A nanobody against a heavy-metal-associated domain

How does a binder grip a surface crowded with carboxylates? The target, a heavy-metal-associated domain-containing protein from Sphingobacterium, presents acidic loops beside short stretches of strand and helix. Polar groups here give up water at a cost, which well-placed partners must repay. All structures and binding outcomes below come from computation, and none is measured.

Target sequence: MNGIEEGMDIIIEVFKTNVDNHEDAHQIIDALSKLLNSIRVTIDLEDCDCVLRVEGKAFAAEEVITVLHLHGFDCELLI

Starting nanobody: QVQLQESGGGLVQAGGSLRLSCAASEHTEEIYTMGWFRQAPGKEREFVAAISKSGGRTRYADSVKGRFTISRDNAKRTQYLQMSSLKPEDTAVYYCAASRHIRIRRSAEEYDYWGQGTQVTVSS

A model of the two together, with the target as the first chain:
Amino acid sequence: MNGIEEGMDIIIEVFKTNVDNHEDAHQIIDALSKLLNSIRVTIDLEDCDCVLRVEGKAFAAEEVITVLHLHGFDCELLI
Amino acid sequence: QVQLQESGGGLVQAGGSLRLSCAASEHTEEIYTMGWFRQAPGKEREFVAAISKSGGRTRYADSVKGRFTISRDNAKRTQYLQMSSLKPEDTAVYYCAASRHIRIRRSAEEYDYWGQGTQVTVSS
């Protein structure tokens, strides 16, 4: 489905990661927010897979994976 | 099933170095973390070191930090434990372990696959 207005689609991608503390989570959220415009990011540190949820427009899962890998973390798209 | 095979154990004098290797079977895509545990006679199996799938994260027991280095080569499905500045208290059977958890775990019960163990003996 296209987005609600202007035909822009809102997409949600979910990733399993090994981010395991709040300091690293803040670092990753900051990095993603600077690279990807108009996104919402959450990390569930309580989950055993440290699920990272990215919601926004016009981003690719590969961009998210690249950012995590650059910071030394594992990251895989959850299907 | 994933099968793990250790090698590189042996007898070494205190202050010496030894490199352990652990090769995994072709089912490595199910494995995220790999690590090493050790067990001295009469003691419980204890955590030594572990490494994430990408190699970007490592964890070490305090007793070996600065002396041991874990690494992995995913193309060869092999992990390595480089042991330096060995002490008699490092004497143990060393076990390769692997986990399906993406986060590194320190408790043996959280590891899914185990090798047969290789003896490391450090003489004074």
């Amino acid at each position: 489905m296209n987005g609600i207005e202007e035909g822009m689609d809102i997409i949600i991608e979910v990733f399993k990661t090994n981010v395991d503390n709040h300091e690293d989570a803040h670092q990753i959220i900051d990095a993603l927010s600077k690279l990807l415009n108009s996104i919402r990011v959450t990390i569930d540190l309580e989950d055993c897979d440290c699920v990272l949820r990215v919601e926004g427009k016009a981003f690719a899962a590969e961009e998210v994976i690249t950012v995590l890998h650059l910071h030394g973390f594992d990251c895989e798209l959850l299907i | 099933q994933v099968q793990l095979q250790e090698s590189g154990g042996g007898l070494v004098q205190a202050g010496g170095s030894l490199r352990l290797s652990c090769a995994a079977s072709e089912h490595t895509e199910e494995i995220y973390t790999m690590g090493w545990f050790r067990q001295a006679p009469g003691k419980e199996r204890e955590f030594v070191a572990a490494i994430s799938k990408s190699g970007g994260r490592t964890r070490y027991a305090d007793s070996v930090k600065g002396r041991f280095t874990i690494s992995r080569d995913n193309a060869k499905r092999t992990q390595y434990l480089q042991m330096s500045s060995l002490k008699p208290e490092d004497t143990a059977v060393y076990y390769c372990a692997a986990s399906r958890h993406i986060r590194i775990r320190r408790s043996a019960e959280e590891y899914d696959y185990w090798g047969q163990g290789t003896q490391v003996t450090v003489s004074s």

Numbering runs sequentially along each chain, without an antibody scheme, and every mutation is in the binder. In the starting model, CDR1 reaches target K16 and E76, CDR2 meets target D20, F73 and D74, and CDR3 extends from target K16 to the loop spanning L45 to C50. Each mutant is made from, and compared with, the best design so far.

1. What happens with G56I and R105W, when G56 in CDR2 only grazes target G72 and R105 in CDR3 only grazes target C48? Prediction: The mutant ranks lower. It has no reliable docking position, so its contacts are unknown. Isoleucine may restrict a turn that glycine allows, but tryptophan could also be responsible.

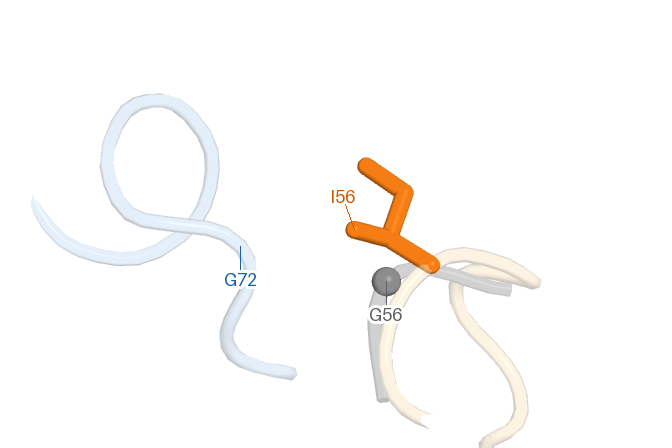
G56I near target G72, overlaid on the earlier pose, with the old side chain gray, the new one orange and target residues blue. Each close-up shows one of several predicted models, with close polar atoms joined by dashes; some don't hold up in repeat predictions, and the text doesn't count them.

2. R57 in CDR2 rests against target F73, and I102 in CDR3 against target K16, T17 and D74. How do R57L and I102L fare? Prediction: The modelled interface is essentially unchanged in rank, and the starting design stays. L57 touches target N18 and F73, L102 keeps isoleucine's partners, and binder R103 loses target C50. Leucine plausibly supplies enough nonpolar surface at both positions.

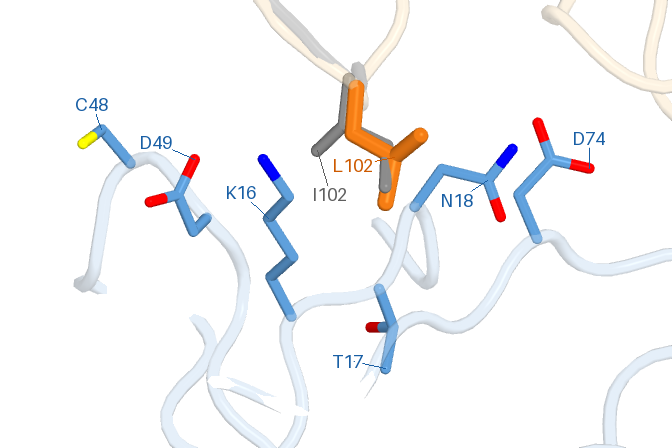
I102L among target K16, T17 and D74.

3. Does adding a methyl group twice, through S52T and G56A, matter in CDR2? S52 lightly touches target N18 and D74, and G56 brushes target G72. Prediction: The result is a large predicted loss, with no dependable placement. Even small additions may disturb this loop's shape, though the two cannot be separated.

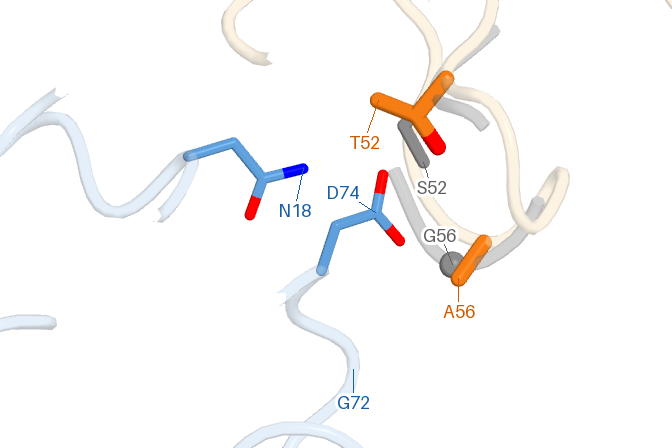
S52T and G56A near target N18, G72 and D74.

4. Y32 in CDR1 lies against target K16 and E76, hydrogen-bonding to E76. R103 in CDR3 touches target N18, D20 and C50 and hydrogen-bonds to the backbone of target L45 and D47. What follows from Y32T with R103W? Prediction: The modelled interface deteriorates sharply, and docking becomes uncertain. Threonine probably lacks the ring's reach, while tryptophan cannot reproduce arginine's spread of hydrogen-bond donors.

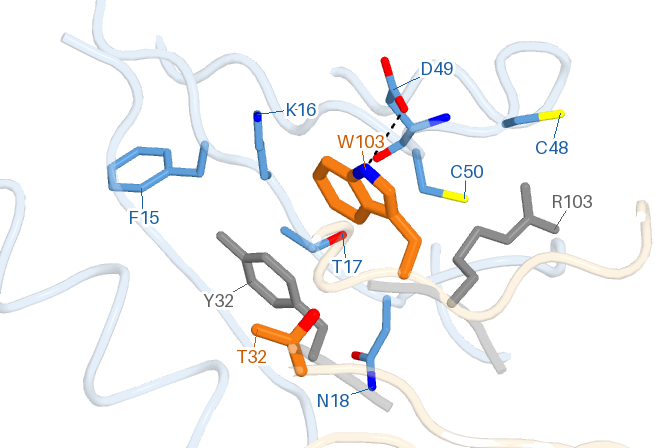
R103W and Y32T with target K16, N18 and C50.

5. Y32 and I102 both lean on target K16, with Y32 also meeting target E76 and I102 target T17 and D74. What do Y32W and I102W bring? Prediction: This is a far poorer predicted binder, without a settled pose. Two bulky rings may crowd the same patch, which says little about either alone.

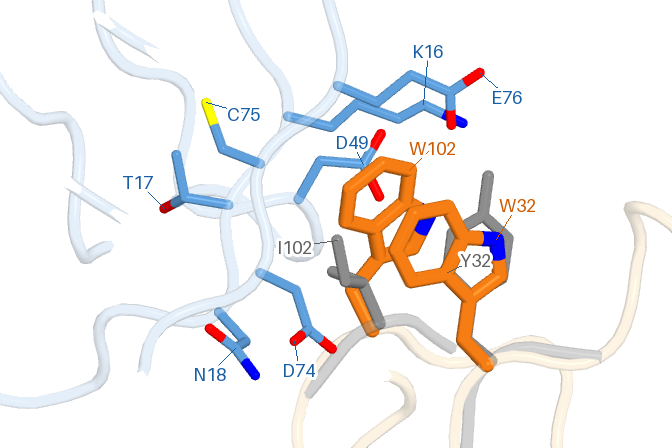
I102W and Y32W around target K16, D74 and E76.

6. What about Y32F with I102L? The first removes the hydroxyl from a residue hydrogen-bonded to target E76, and the second reshapes the side chain over target K16, T17 and D74. Prediction: The pair is predicted to weaken binding, and the model cannot place it reliably. Since I102L was tolerated in mutant 2, suspicion falls on phenylalanine, which may give up a polar contact without adding surface.

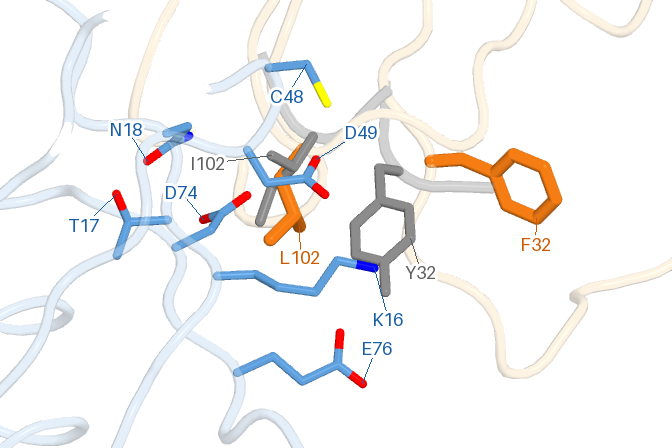
I102L and Y32F beside target K16, T17 and E76.

7. E29 in CDR1 has no steady target partner, whereas I102 covers target K16, T17 and D74. Where does E29P with I102L land? Prediction: It ranks much lower, with no trustworthy pose. Contacts do not explain this. Given the earlier tolerance of I102L, proline may be distorting CDR1, or the lost charge may matter.

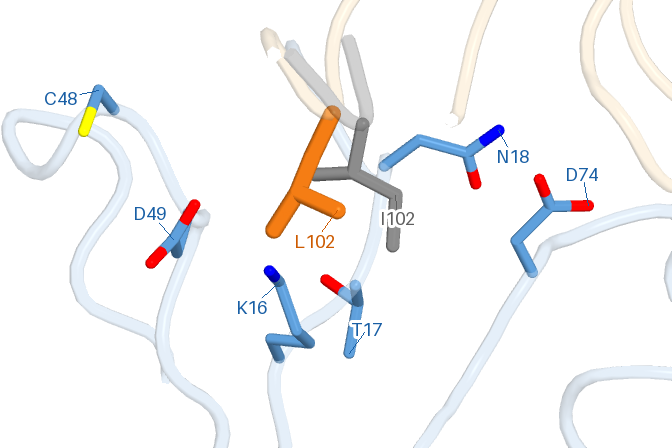
I102L by target K16, T17 and D74, overlaid on the earlier pose.

8. What is the effect of R57Y, at the residue against target F73, together with I102A, at the one against target K16, T17 and D74? Prediction: The predicted loss is large, and no clear binding arrangement emerges. Alanine probably leaves a gap that isoleucine or leucine fills, although tyrosine may also fit badly.

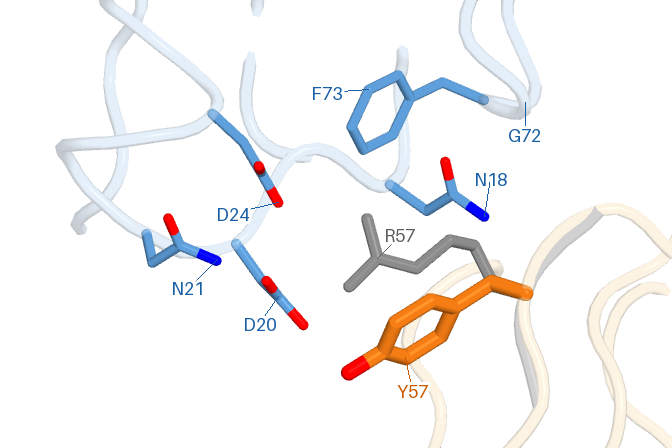
R57Y near target N18 and F73, overlaid on the earlier pose.

9. S54 in CDR2 hydrogen-bonds to target D74 through both side chain and backbone, while R105 skims target C48. How do S54N and R105Y compare? Prediction: The modelled interface improves, and this becomes the best design so far. N54 keeps the bonds to target D74, presses against it and adds a hydrogen bond to the backbone of target F73. Y105 still only skims target C48, and binder R103 loses target N18. The amide's longer reach is a plausible cause, but neither mutation is tested alone.

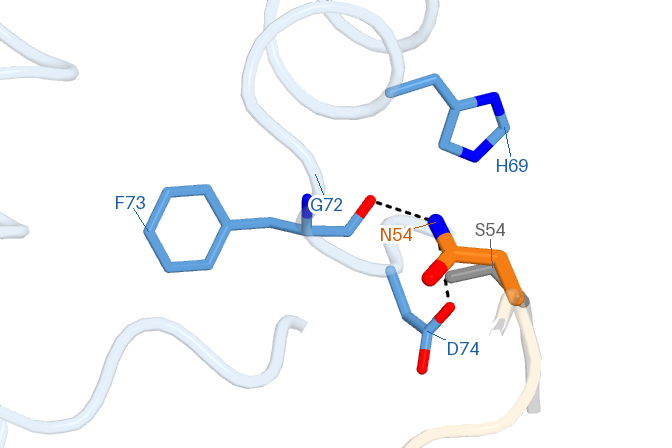
S54N with target H69, G72, F73 and D74.

10. With S54N and R105Y carried forward, what do K53R and N54D do? K53 bonds to target D74 through its own backbone, and N54 engages target F73 and D74. Prediction: The mutant is a much poorer predicted binder and docks ambiguously. Aspartate loses the amide's donor and sets a negative charge beside target D74, a likely repulsion, though arginine may contribute.

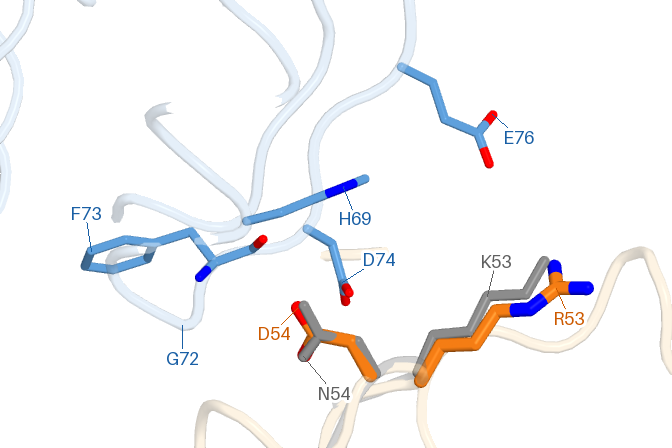
N54D and K53R near target F73 and D74, overlaid on the earlier pose.

11. K53 makes its backbone bond to target D74, and R59 in CDR2 forms a salt bridge with target D20. What comes of K53R with R59H? Prediction: The mutant ranks far lower, its position unresolved. Histidine, shorter and mostly neutral, probably cannot keep the salt bridge. However, K53R appears in both this loss and the previous one, so it remains a suspect.

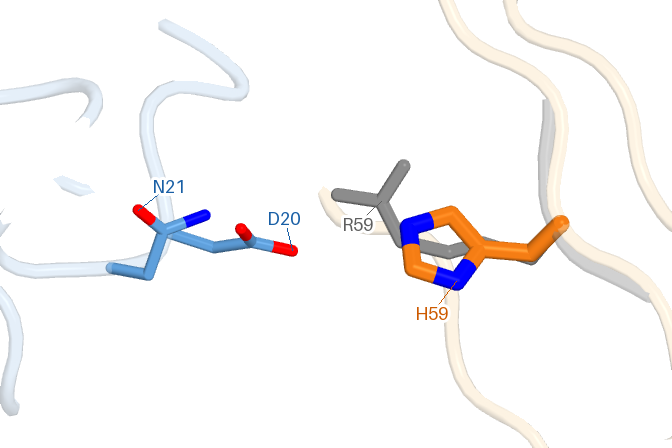
R59H near target D20 and N21, overlaid on the earlier pose.

12. N54 hydrogen-bonds to target F73 and D74, while G56 hardly meets target G72. How does the interface respond to N54Y and G56T? Prediction: The pair is predicted to weaken binding greatly. Yet Y54 keeps its backbone bond to target D74 and bonds to target E76, T56 lies along target G72 to D74, and both T56 and binder S52 hydrogen-bond to target D74. The side-chain bonds of N54 disappear, as does the bond from binder R103 to target D47. These may matter more, but the contacts alone do not explain so large a drop.

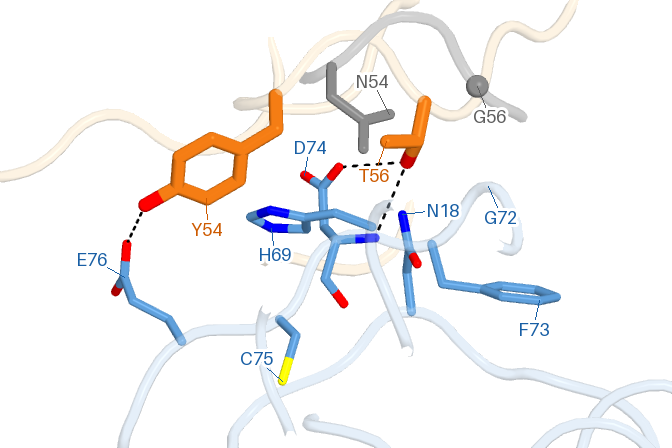
N54Y and G56T along target G72, F73, D74 and E76.

13. In the best design so far, G56 grazes target G72, and R57 touches target F73 and hydrogen-bonds to the backbone of target H71. What do G56I and R57P yield? Prediction: The modelled interface deteriorates badly, leaving no credible pose. A branched residue followed by proline probably constrains CDR2, and proline cannot donate a hydrogen bond.

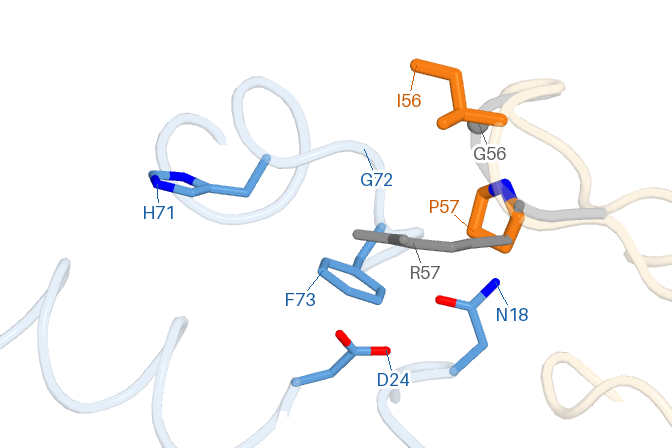
R57P and G56I near target H71, G72 and F73.

14. I102 covers target K16, T17 and D74, while R103 touches target D20 and C50 and bonds to the backbone of target L45 and D47. What happens under I102G and R103K? Prediction: A large predicted loss follows, with the placement in doubt. Glycine removes the packing side chain, and lysine keeps the charge but lacks arginine's flat array of donors. Either could suffice.

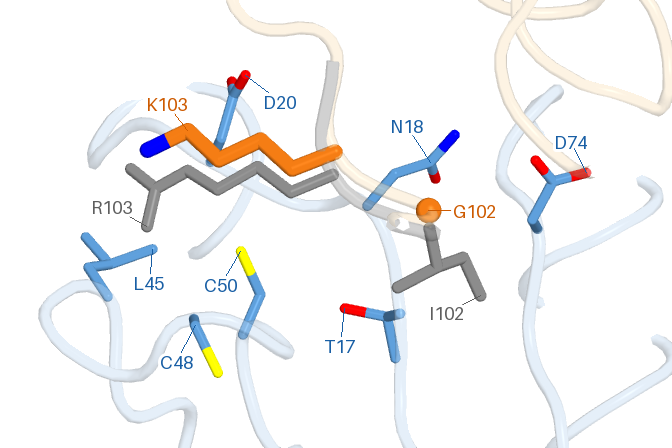
R103K and I102G near target T17, L45 and C50, overlaid on the earlier pose.

15. S52 sits lightly by target N18 and D74, and N54 bonds to target F73 and D74. Where do S52Q and N54Y rank? Prediction: They rank far lower, and the model finds no convincing fit. Both mutants carrying Y54 fare badly, suggesting that a ring suits this position poorly, though glutamine may also be too long.

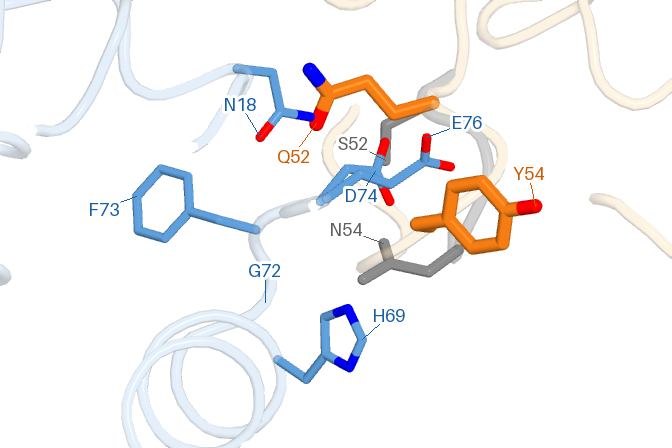
N54Y and S52Q near target N18, F73 and D74, overlaid on the earlier pose.

16. Y32 now touches and hydrogen-bonds to both target K16 and E76, and K53 retains its backbone bond to target D74. What results from Y32K and K53N? Prediction: This is a far poorer predicted binder. K32 forms a salt bridge with target E76 but loses target K16, and N53 keeps the backbone bond. Binder Y105 gains a bond to the backbone of target C48, while binder N54 loses its side-chain bond to target D74. An exposed salt bridge may be poor compensation for a ring's packing.

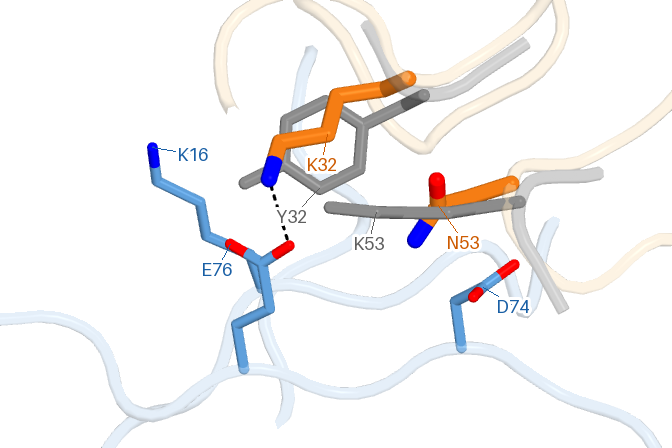
Y32K and K53N with target K16, D74 and E76.

17. What do K53W and R59Y do, given the backbone bond from K53 to target D74 and the salt bridge from R59 to target D20? Prediction: The modelled interface deteriorates steeply, with no well-defined docking. Removing two positive charges probably reduces attraction to this acidic surface, and the rings may also be hard to accommodate.

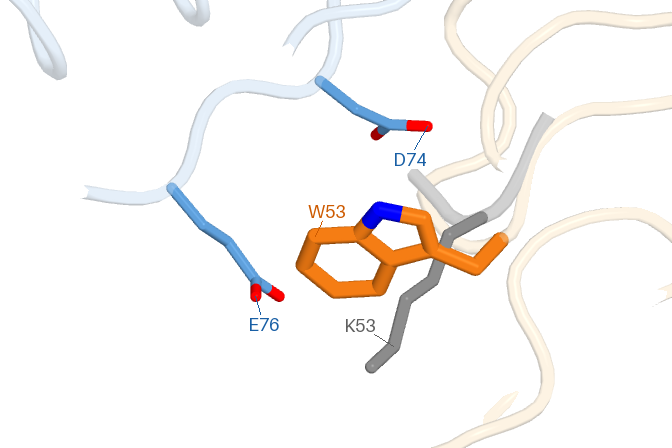
K53W near target D74 and E76, overlaid on the earlier pose.

18. Y32 rests on and bonds to target K16 and E76, while S52 makes only glancing contact with target N18 and D74. What is the outcome of Y32W with S52N? Prediction: The pair is predicted to strengthen binding, and both mutations are carried forward. W32 gives up tyrosine's hydrogen bonds but spans target K16, D74 and E76. N52 lies against target D74 and bonds to it and to the backbone of target G72. Binder N54 trades its side-chain bonds to target F73 and D74 for one to the backbone of target H69, and touches target G72. Broader packing and a rearranged polar network may both help. W32 also appeared in mutant 5, so its value seems to depend on its neighbours.

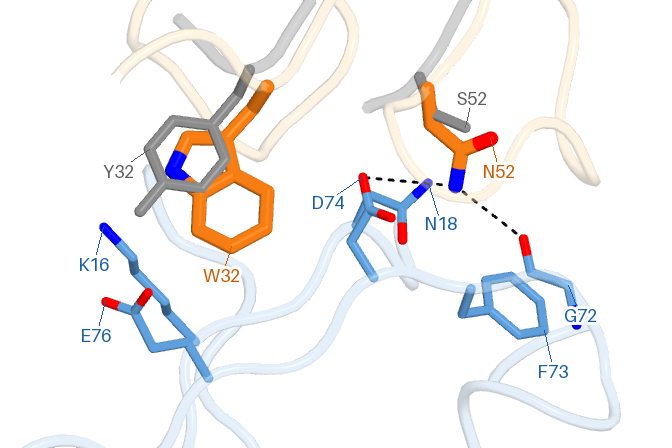
Y32W and S52N with target K16, G72, D74 and E76.

19. K53 still bonds through its backbone to target D74, and I102 now contacts target K16, T17, D49 and D74. How do K53H and I102N fare? Prediction: The predicted loss is large, and the pose is uncertain. Asparagine probably serves poorly in a nonpolar packing role, and histidine gives up most of lysine's charge.

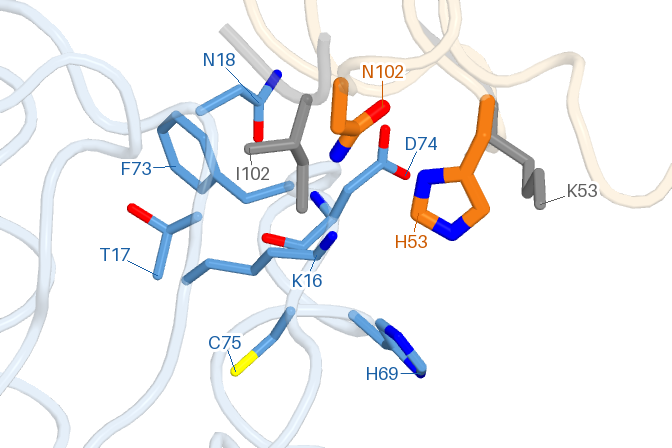
I102N and K53H near target K16, T17 and D74.

The best design overall is mutant 18, carrying Y32W, S52N, S54N and R105Y. It ranks far higher than the start, although confidence in its predicted interface is only moderate.

Final nanobody: QVQLQESGGGLVQAGGSLRLSCAASEHTEEIWTMGWFRQAPGKEREFVAAINKNGGRTRYADSVKGRFTISRDNAKRTQYLQMSSLKPEDTAVYYCAASRHIRIYRSAEEYDYWGQGTQVTVSS

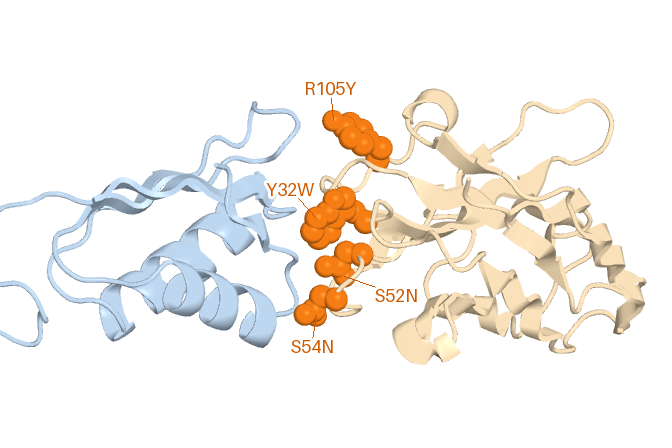
The whole final complex, with the target pale blue, the binder pale orange and side chains that differ from the start as orange spheres.

What, then, does this target want? The predictions favor a polar network around target D74 and the backbone of target H69 to G72, supplied by compact, neutral amides at binder positions 52 and 54 and the backbone of binder residues 53 and 54. Beside it they favor packing over target K16, with a large aromatic at binder position 32 and a medium aliphatic, isoleucine or perhaps leucine, at 102. They also favor keeping binder R59 opposite target D20 and binder R103 against the backbone of target L45 and D47. Binder R57 covers target F73, where leucine also seems tolerated, while the contribution of binder Y105 is unclear.

The predictions disfavor an acid or a ring at binder position 54, a tiny, polar or very bulky residue at 102, and proline at 29 or 57. Every mutant replacing binder K53 or G56 ranks lower, so both are best kept. Because all mutations come in pairs, these preferences for single positions remain inferences.